# Side-chain swaps in a minibinder against ribosomal protein uL15

The starting design was an 85-residue minibinder, modelled with one of its strands paired alongside a strand of its target, the eukaryotic large ribosomal subunit protein uL15. All structures and binding effects described here were computed, and none was measured.

Target sequence: MRVFHLNKNHYYCPTVNVDRLWSLVPEKIKEQATPTKAPVIDCVKAGYFKVLGKGLLPKQPLIVKAKYFSREAENKIKAAGGACILVAYAAIC

Starting design: HAHHYYRLYFRLKGGERYRMMELPRKASEPPRTVQLSRNIIVIASMVGDELWLEVYLNGEDDPAMVIRDPDEAVRLVNRLLQEDQ

Modelled complex:
């Protein structure tokens, strides 16, 4: 467990890298994925606000919803044929 | 061709009835929604020049899948409808 010394009230932003995105997709849905059938993953519901670009993302379209995307993450998701969708957080923005 | 379909027909559980869905052809058109069963909703929209067929399962507010090929969408959704509770 890592302890952050920064002020968490200004910096609460759980992150996930692109190489973990497919692990969030249910197996039954993952089996259905083709270049024209893209699973959808809402990272916010999975507990992550921002998607970062480290790691390899398979070349299979994936529709990713999150509050924030790094430029590298966005580039990799789009290069795989997917899409990045910005989601307003339900705590009344 | 990206899409020249005007309508899709989904085969309801039991196999004898169909539910029709009209498809949007331009991004300026509103999304089209069909409730196919208690547990399966499909929404068709144009995102840019791409047809998106969003498949919603079990009352969830996010789609499980976006399908860009109408024939694949009909095949998958028909299978889901036959397995539906």
């Amino acid at each position: 467990m890592r302890v952050f010394h920064l002020n968490k009230n200004h910096y609460y932003c759980p992150t996930v890298n692109v190489d973990r995105l497919w692990s969030l997709v249910p197996e039954k849905i993952k089996e259905q994925a083709t270049p024209t059938k893209a699973p959808v993953i809402d990272c916010v519901k999975a507990g992550y606000f921002k998607v970062l670009g480290k790691g390899l993302l398979p070349k299979q379209p994936l529709i990713v919803k999150a509050k924030y995307f790094s430029r590298e993450a966005e580039n990799k998701i789009k290069a795989a044929g997917g899409a990045c969708i910005l989601v307003a957080y339900a705590a009344i923005c | 061709h990206a899409h020249h379909y005007y309508r899709l027909y989904f085969r309801l559980k039991g196999g004898e009835r169909y539910r029709m869905m009209e498809l949007p052809r331009k991004a300026s058109e509103p999304p089209r929604t069909v409730q196919l069963s208690r547990n399966i909703i499909v929404i068709a929209s144009m995102v840019g020049d791409e047809l998106w067929l969003e498949v919603y399962l079990n009352g969830e507010d996010d789609p499980a899948m976006v399908i860009r090929d109408p024939d694949e969408a009909v095949r998958l959704v028909n299978r889901l409808l036959q397995e539906d509770q």

The binder's sixth strand and the following loop made backbone hydrogen bonds from A64, V66 and R68 to target V40, A38 and T36, respectively. In the preceding loop, binder D61 and D62 lay near target K45. Binder W52, on the fifth strand, rested against target I63, A83 and I85, while the binder's first helix reached target Q32, T34, T36 and K37.

## Step 1: M65F

The swap M65F was disfavored by the calculation. On the binder's sixth strand, methionine had lain against target Q32, K37, A38 and P39. Phenylalanine is also hydrophobic, though bulkier and less flexible. The variant could not be placed reliably on the target, so no new contacts explained the result.

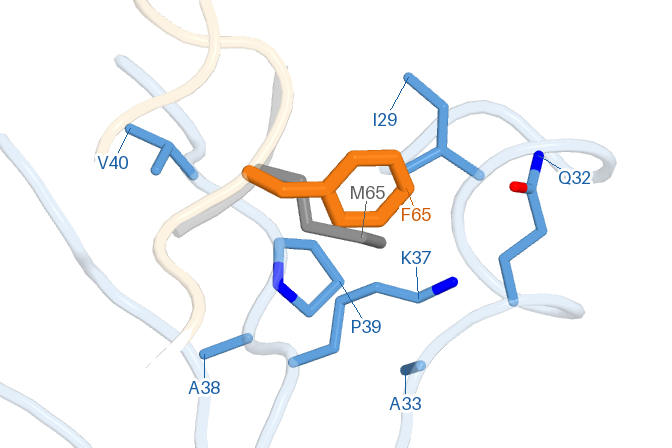
M65F with target Q32, K37, A38 and P39, showing the old side chain in gray, the new one in orange and target residues in blue. These views use one predicted model apiece and draw its polar contacts as dashes; the text follows the consensus of the predictions, so the two can differ.

## Step 2: I67Y

I67Y gave a far poorer predicted binder than the start. The isoleucine, also on the sixth strand, had touched target K37, and the variant had no dependable binding arrangement. A compact hydrocarbon side chain may suit the stem of that lysine better than a long ring with a polar tip.

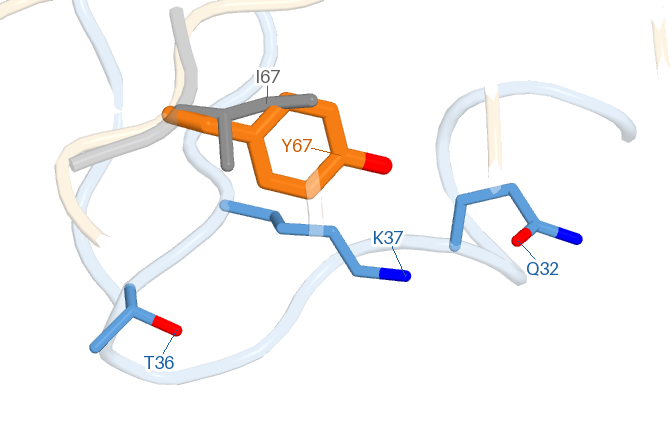
I67Y, laid onto the earlier design's pose, with target Q32, T36 and K37.

## Step 3: L57A

The calculation strongly disfavored L57A. This leucine on the binder's fifth strand had no steady contact with the target, yet shortening it left the docking uncertain. Interface contacts did not account for the loss; the leucine may instead support the binder's own fold.

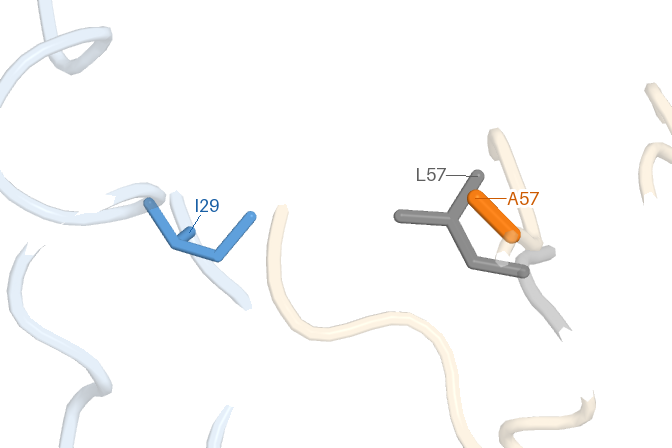
L57A, superimposed on the earlier design's pose, with target I29.

## Step 4: E72N

With E72N, the design was a much poorer predicted binder. From the binder's helix, glutamate had hydrogen-bonded to target T34 and T36 and leaned on K37. No reliable complex emerged with asparagine, which is shorter and uncharged and probably could not engage that threonine loop as well.

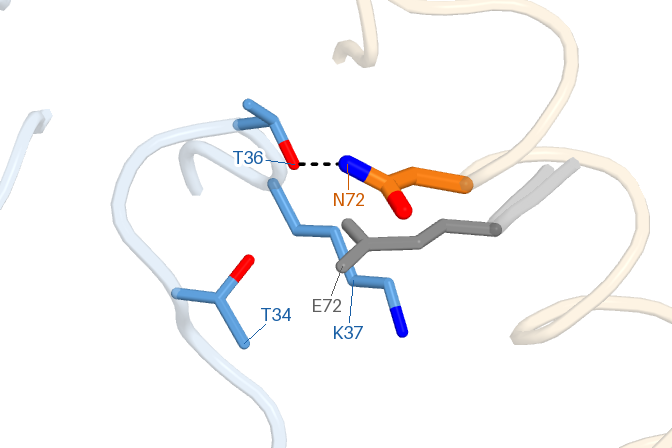
E72N with target T34, T36 and K37.

## Step 5: M65D

M65D was heavily disfavored relative to the start. The binder's methionine had covered the target surface around A38 and P39, whereas the aspartate variant found no clear placement. A short, charged group is costly to remove from water and likely made a poor substitute in this nonpolar contact.

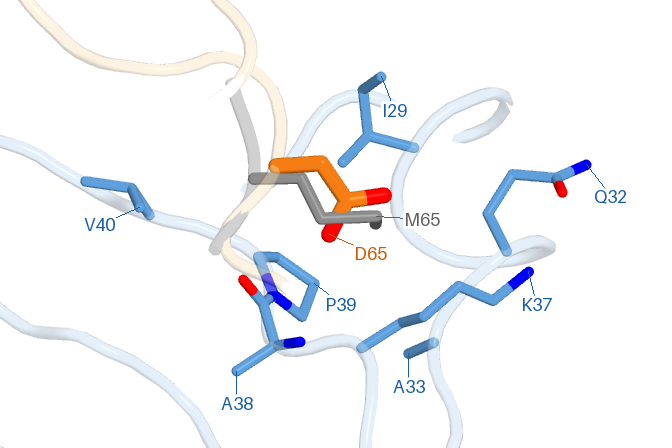
M65D, laid onto the earlier design's pose, with target Q32, K37, A38 and P39.

## Step 6: D62T

D62T gave a far better predicted binder and was carried forward as the best design so far. In the binder's loop, aspartate had formed salt bridges with target K45 and K65 but also sat close to the negative charge of target D42. Neutral threonine gave up those bridges and instead touched and hydrogen-bonded to D42. Relief of the repulsion apparently outweighed the lost attraction.

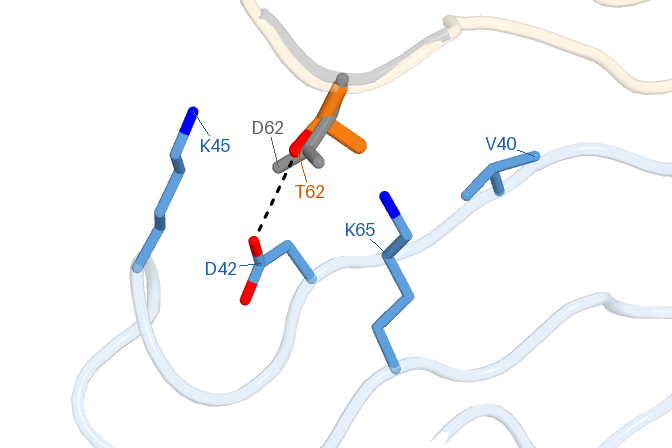
D62T with target V40, D42, K45 and K65.

## Step 7: V66E and R79K

Together, V66E and R79K were strongly disfavored against the D62T design. Binder V66 had paired its backbone with target A38 and set its side chain against V40 and I63, while binder R79, on the helix, had hydrogen-bonded to target Q32. The variant's position was unresolved. Putting a charge on a hydrophobic patch was a plausible cause, but neither swap was tried alone.

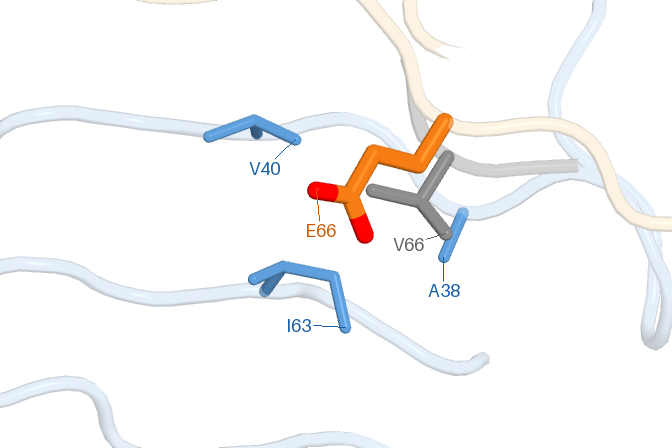
V66E with target A38, V40 and I63.

## Step 8: A64V and L76Y

The calculation favored A64V with L76Y, and both joined D62T in the best design so far. Binder V64 kept the backbone hydrogen bond to target V40. On the binder's helix, L76 had only touched target Q32; tyrosine added a hydrogen bond to it and reached target K37, while binder M65 lost contact with Q32. The gain could reflect valine's preference for strands, tyrosine's added contacts, or both.

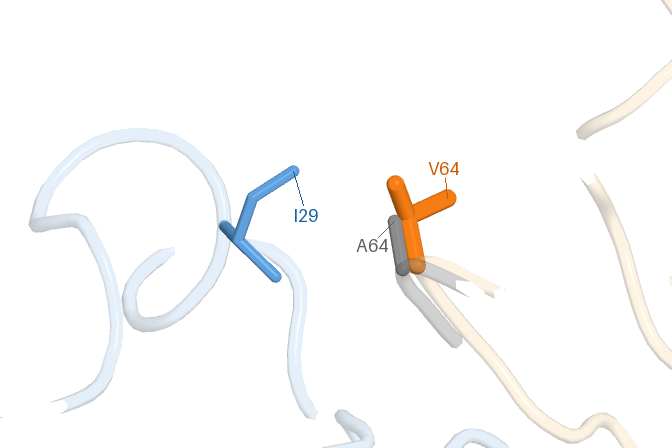
A64V with target I29.

## Step 9: T62Q and P63W

Combining T62Q and P63W produced a poorer predicted binder than the best design so far. Binder T62, which by now hydrogen-bonded to target K45, gave way to a glutamine with no lasting contact. Proline had touched target V40, whereas tryptophan spread over V25, P26, I29 and P39. Binder D61 also lost its salt bridge to target K45, and packing shifted along the sixth strand. The wider hydrophobic contact seemingly did not repay the loop's lost polar bonds.

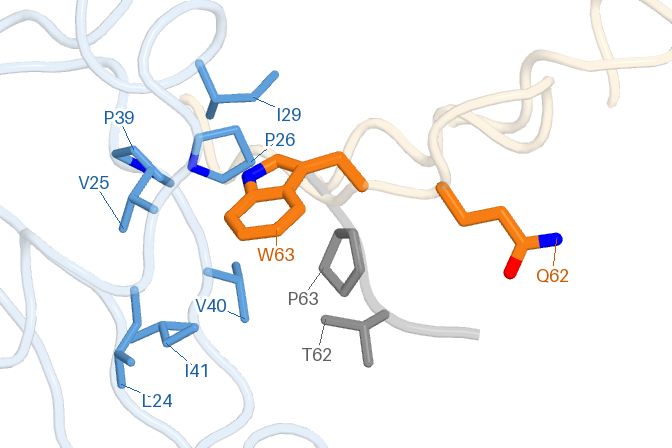
T62Q and P63W, with the old binder laid onto the new pose, beside target V25, P26, I29, P39 and V40.

## Step 10: D69N and E72G

The pair D69N and E72G was disfavored. In the binder's loop, asparagine touched target T36 as aspartate had, but glycine in the helix lost the hydrogen bonds to target T34 and T36. Binder M65 regained contact with target Q32. The missing bonds and glycine's tendency to loosen helices made E72G the likelier cause, though it was not isolated.

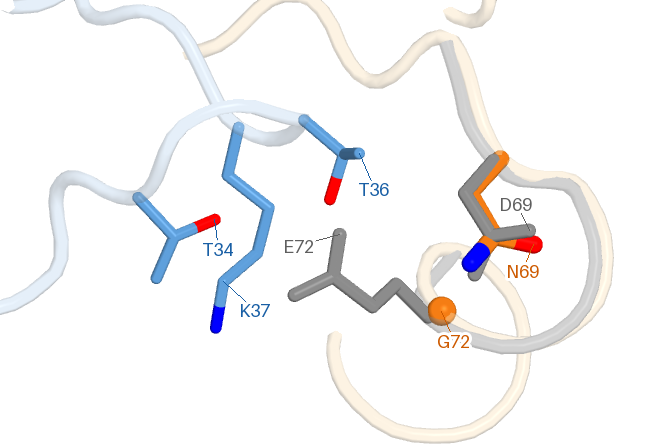
D69N and E72G with target T34, T36 and K37.

## Step 11: V66Y and E72T

V66Y with E72T yielded a much poorer predicted binder. No trustworthy arrangement of the complex was obtained. Tyrosine may have been too large for valine's place against target V40 and I63, and threonine too short to reach target T34 and T36 as glutamate had. Either could have been responsible.

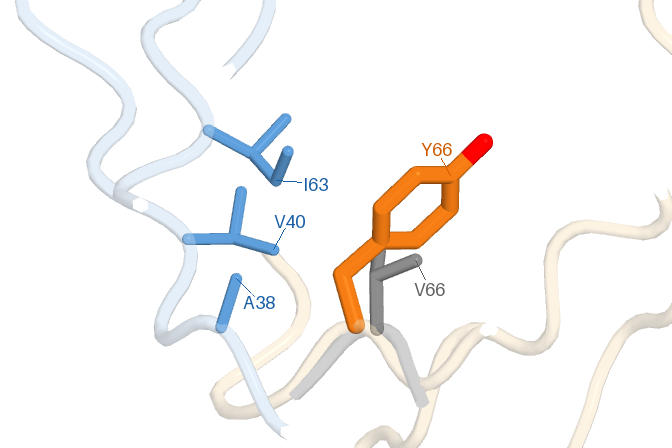
V66Y with target A38, V40 and I63.

## Step 12: M65R and D69E

The calculation heavily disfavored M65R with D69E. Binder M65 had rested on target K37, A38 and P39, and binder D69 on target T36, but the variant's contacts could not be assigned. Arginine would bring a positive charge into a packed site beside K37, which may have hurt, although the longer acid at binder position 69 could have contributed.

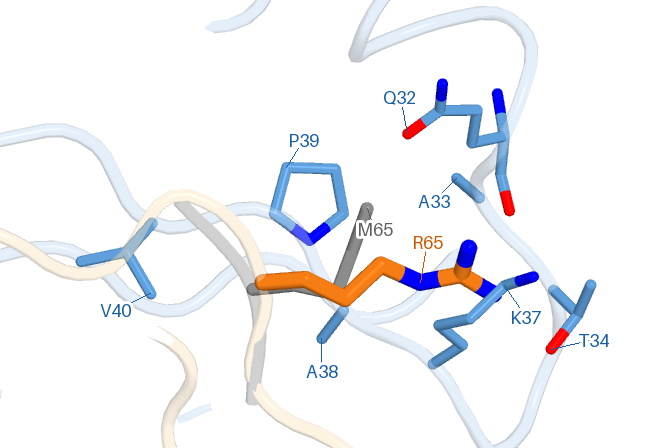
M65R, overlaid on the earlier design's pose, with target Q32, K37, A38 and P39.

## Step 13: R68E and D69S

R68E and D69S, neighbors in the binder's loop, made a poorer predicted binder. Glutamate retained the backbone pairing with target T36 but lost arginine's hydrogen bond to the backbone of target G81, and serine only grazed T36. Binder T62 gained a hydrogen bond to target D42. A carboxylate cannot donate hydrogen bonds as arginine does, so a looser hold by this loop was a reasonable explanation.

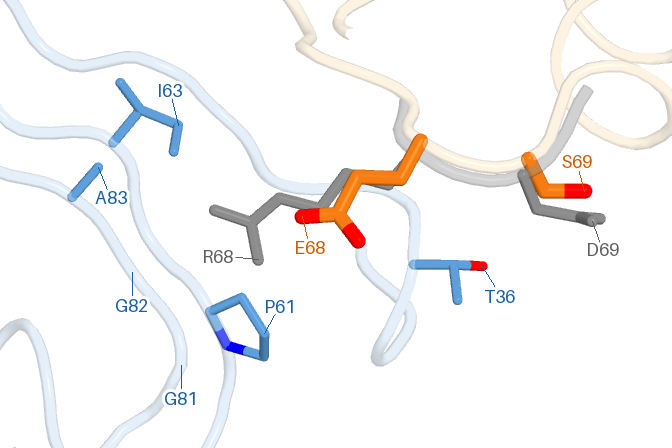
R68E and D69S with target T36, G81, G82 and A83.

## Step 14: V66W

On its own, V66W was strongly disfavored. Tryptophan preserved valine's backbone bond to target A38 and its contacts with V40 and I63, and extended to I85. However, binder W52 lost contact with target A83 and I85, and binder R68 lost its bond to target G81, although binder T62 gained one to target D42. The large ring appeared to win its extra surface by displacing its neighbors.

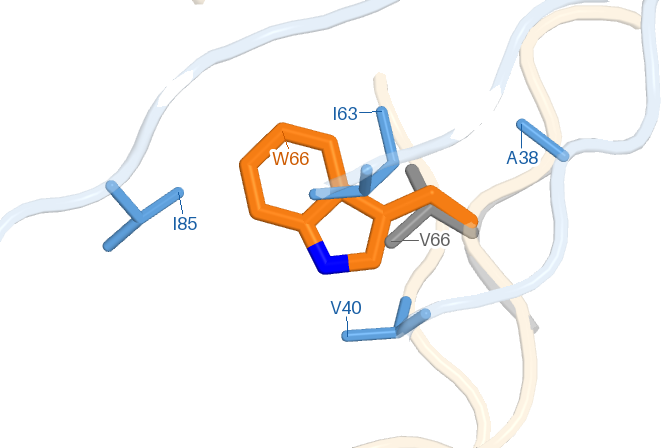
V66W with target A38, V40, I63 and I85.

## Step 15: I67Q

The I67Q variant was a far poorer predicted binder than the best design so far. Isoleucine had lain against target K37, and with glutamine the binder lacked a convincing placement. Taken with I67Y, this suggested that the position suits a compact, branched hydrophobic residue, which would also support the binder's strand.

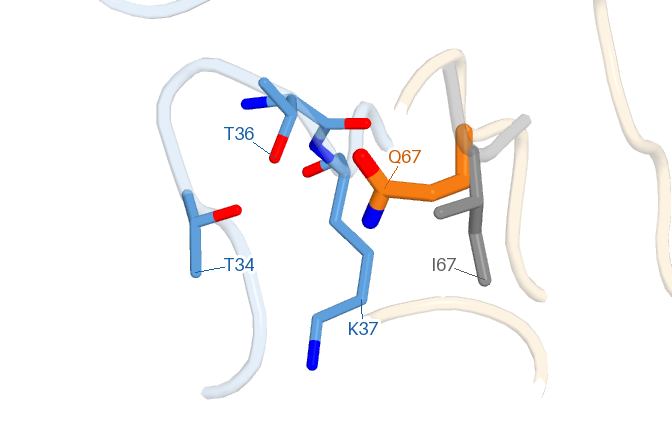
I67Q, laid onto the earlier design's pose, with target T34, T36 and K37.

## Step 16: M65F

M65F, now made alongside D62T, A64V and L76Y, was favored by the calculation and entered the best design so far. Phenylalanine kept methionine's contacts with target K37, A38 and P39 and added I29 and Q32, while binder Y76 lost its hydrogen bond to Q32 and its packing against K37. The same swap had been disfavored in step 1. The intervening swaps may have seated the strand well enough for the broader ring to pay off, though which of them mattered was not established.

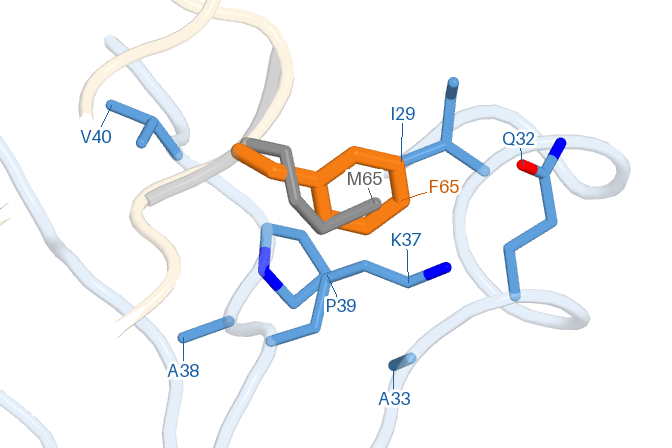
M65F with target I29, Q32, K37, A38 and P39.

## Step 17: E72R and Y76M

E72R with Y76M was strongly disfavored against the design carrying F65. Binder E72 had hydrogen-bonded to target T34 and T36 and pressed against T34 and K37, whereas binder Y76 now only brushed target Q32 and K37. The variant's docking was uncertain. Reversing the charge beside K37 seemed the more probable cause, but the two effects could not be separated.

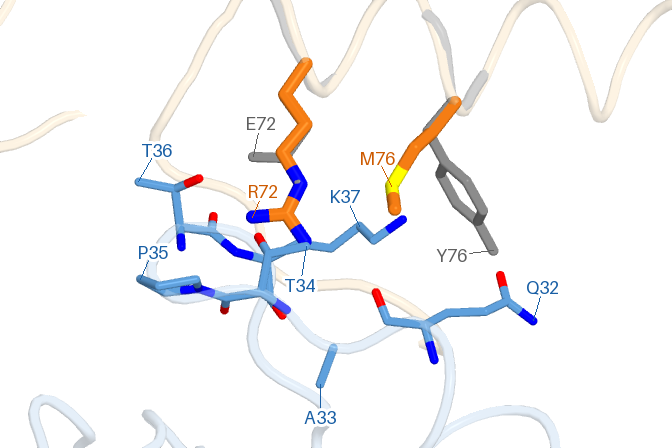
E72R and Y76M, superimposed on the earlier design's pose, with target Q32, T34, T36 and K37.

## The final design

The best design overall came from step 16 and carried D62T, A64V, M65F and L76Y. It was a far better predicted binder than the start, and its interface was modelled with confidence.

Final design: HAHHYYRLYFRLKGGERYRMMELPRKASEPPRTVQLSRNIIVIASMVGDELWLEVYLNGEDTPVFVIRDPDEAVRYVNRLLQEDQ

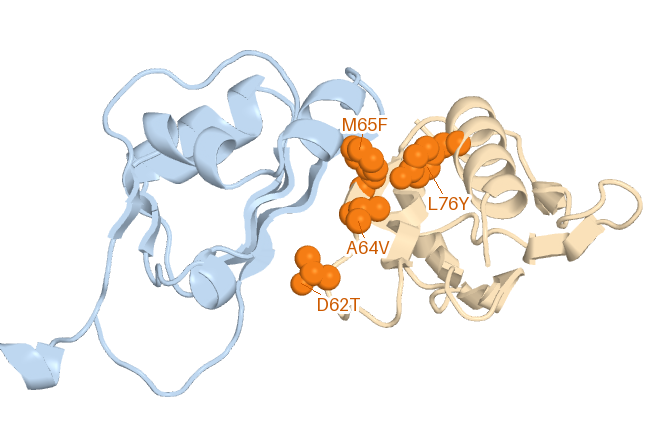
The whole final complex, with the target in pale blue, the binder in pale orange and the side chains that differ from the start as orange spheres.

## What this target wants from a binder

The predictions favored a binder strand and loop paired with the backbone of target T36, A38 and V40, with hydrophobic side chains sized to each site along the strand. That meant valine at binder position 66, leaving room for W52 beside it, and isoleucine at 67. Position 65 suited methionine or, once the other retained swaps were present, phenylalanine. Binder V64 and Y76 were favored as a pair, with their separate contributions unknown.

Around the strand, the predictions favored specific polar partners. Neutral threonine at binder position 62 suited the mixed charges of target D42 and K45, with binder D61 bridging to K45. The best design also kept binder R68 for the backbone of target G81, and binder E72 for target T34 and T36. Every variant that replaced E72 was disfavored, though only E72N tested the position alone.

The calculations argued against an acid next to target D42, charged residues at binder positions 65 and 66, large rings at 66 and 67, and a polar side chain at 67, with some of that evidence coming from paired swaps. They also argued against trimming binder L57, despite its lack of steady target contact, and against adding bulk that costs neighboring residues their hold on target K45, G81 or I85.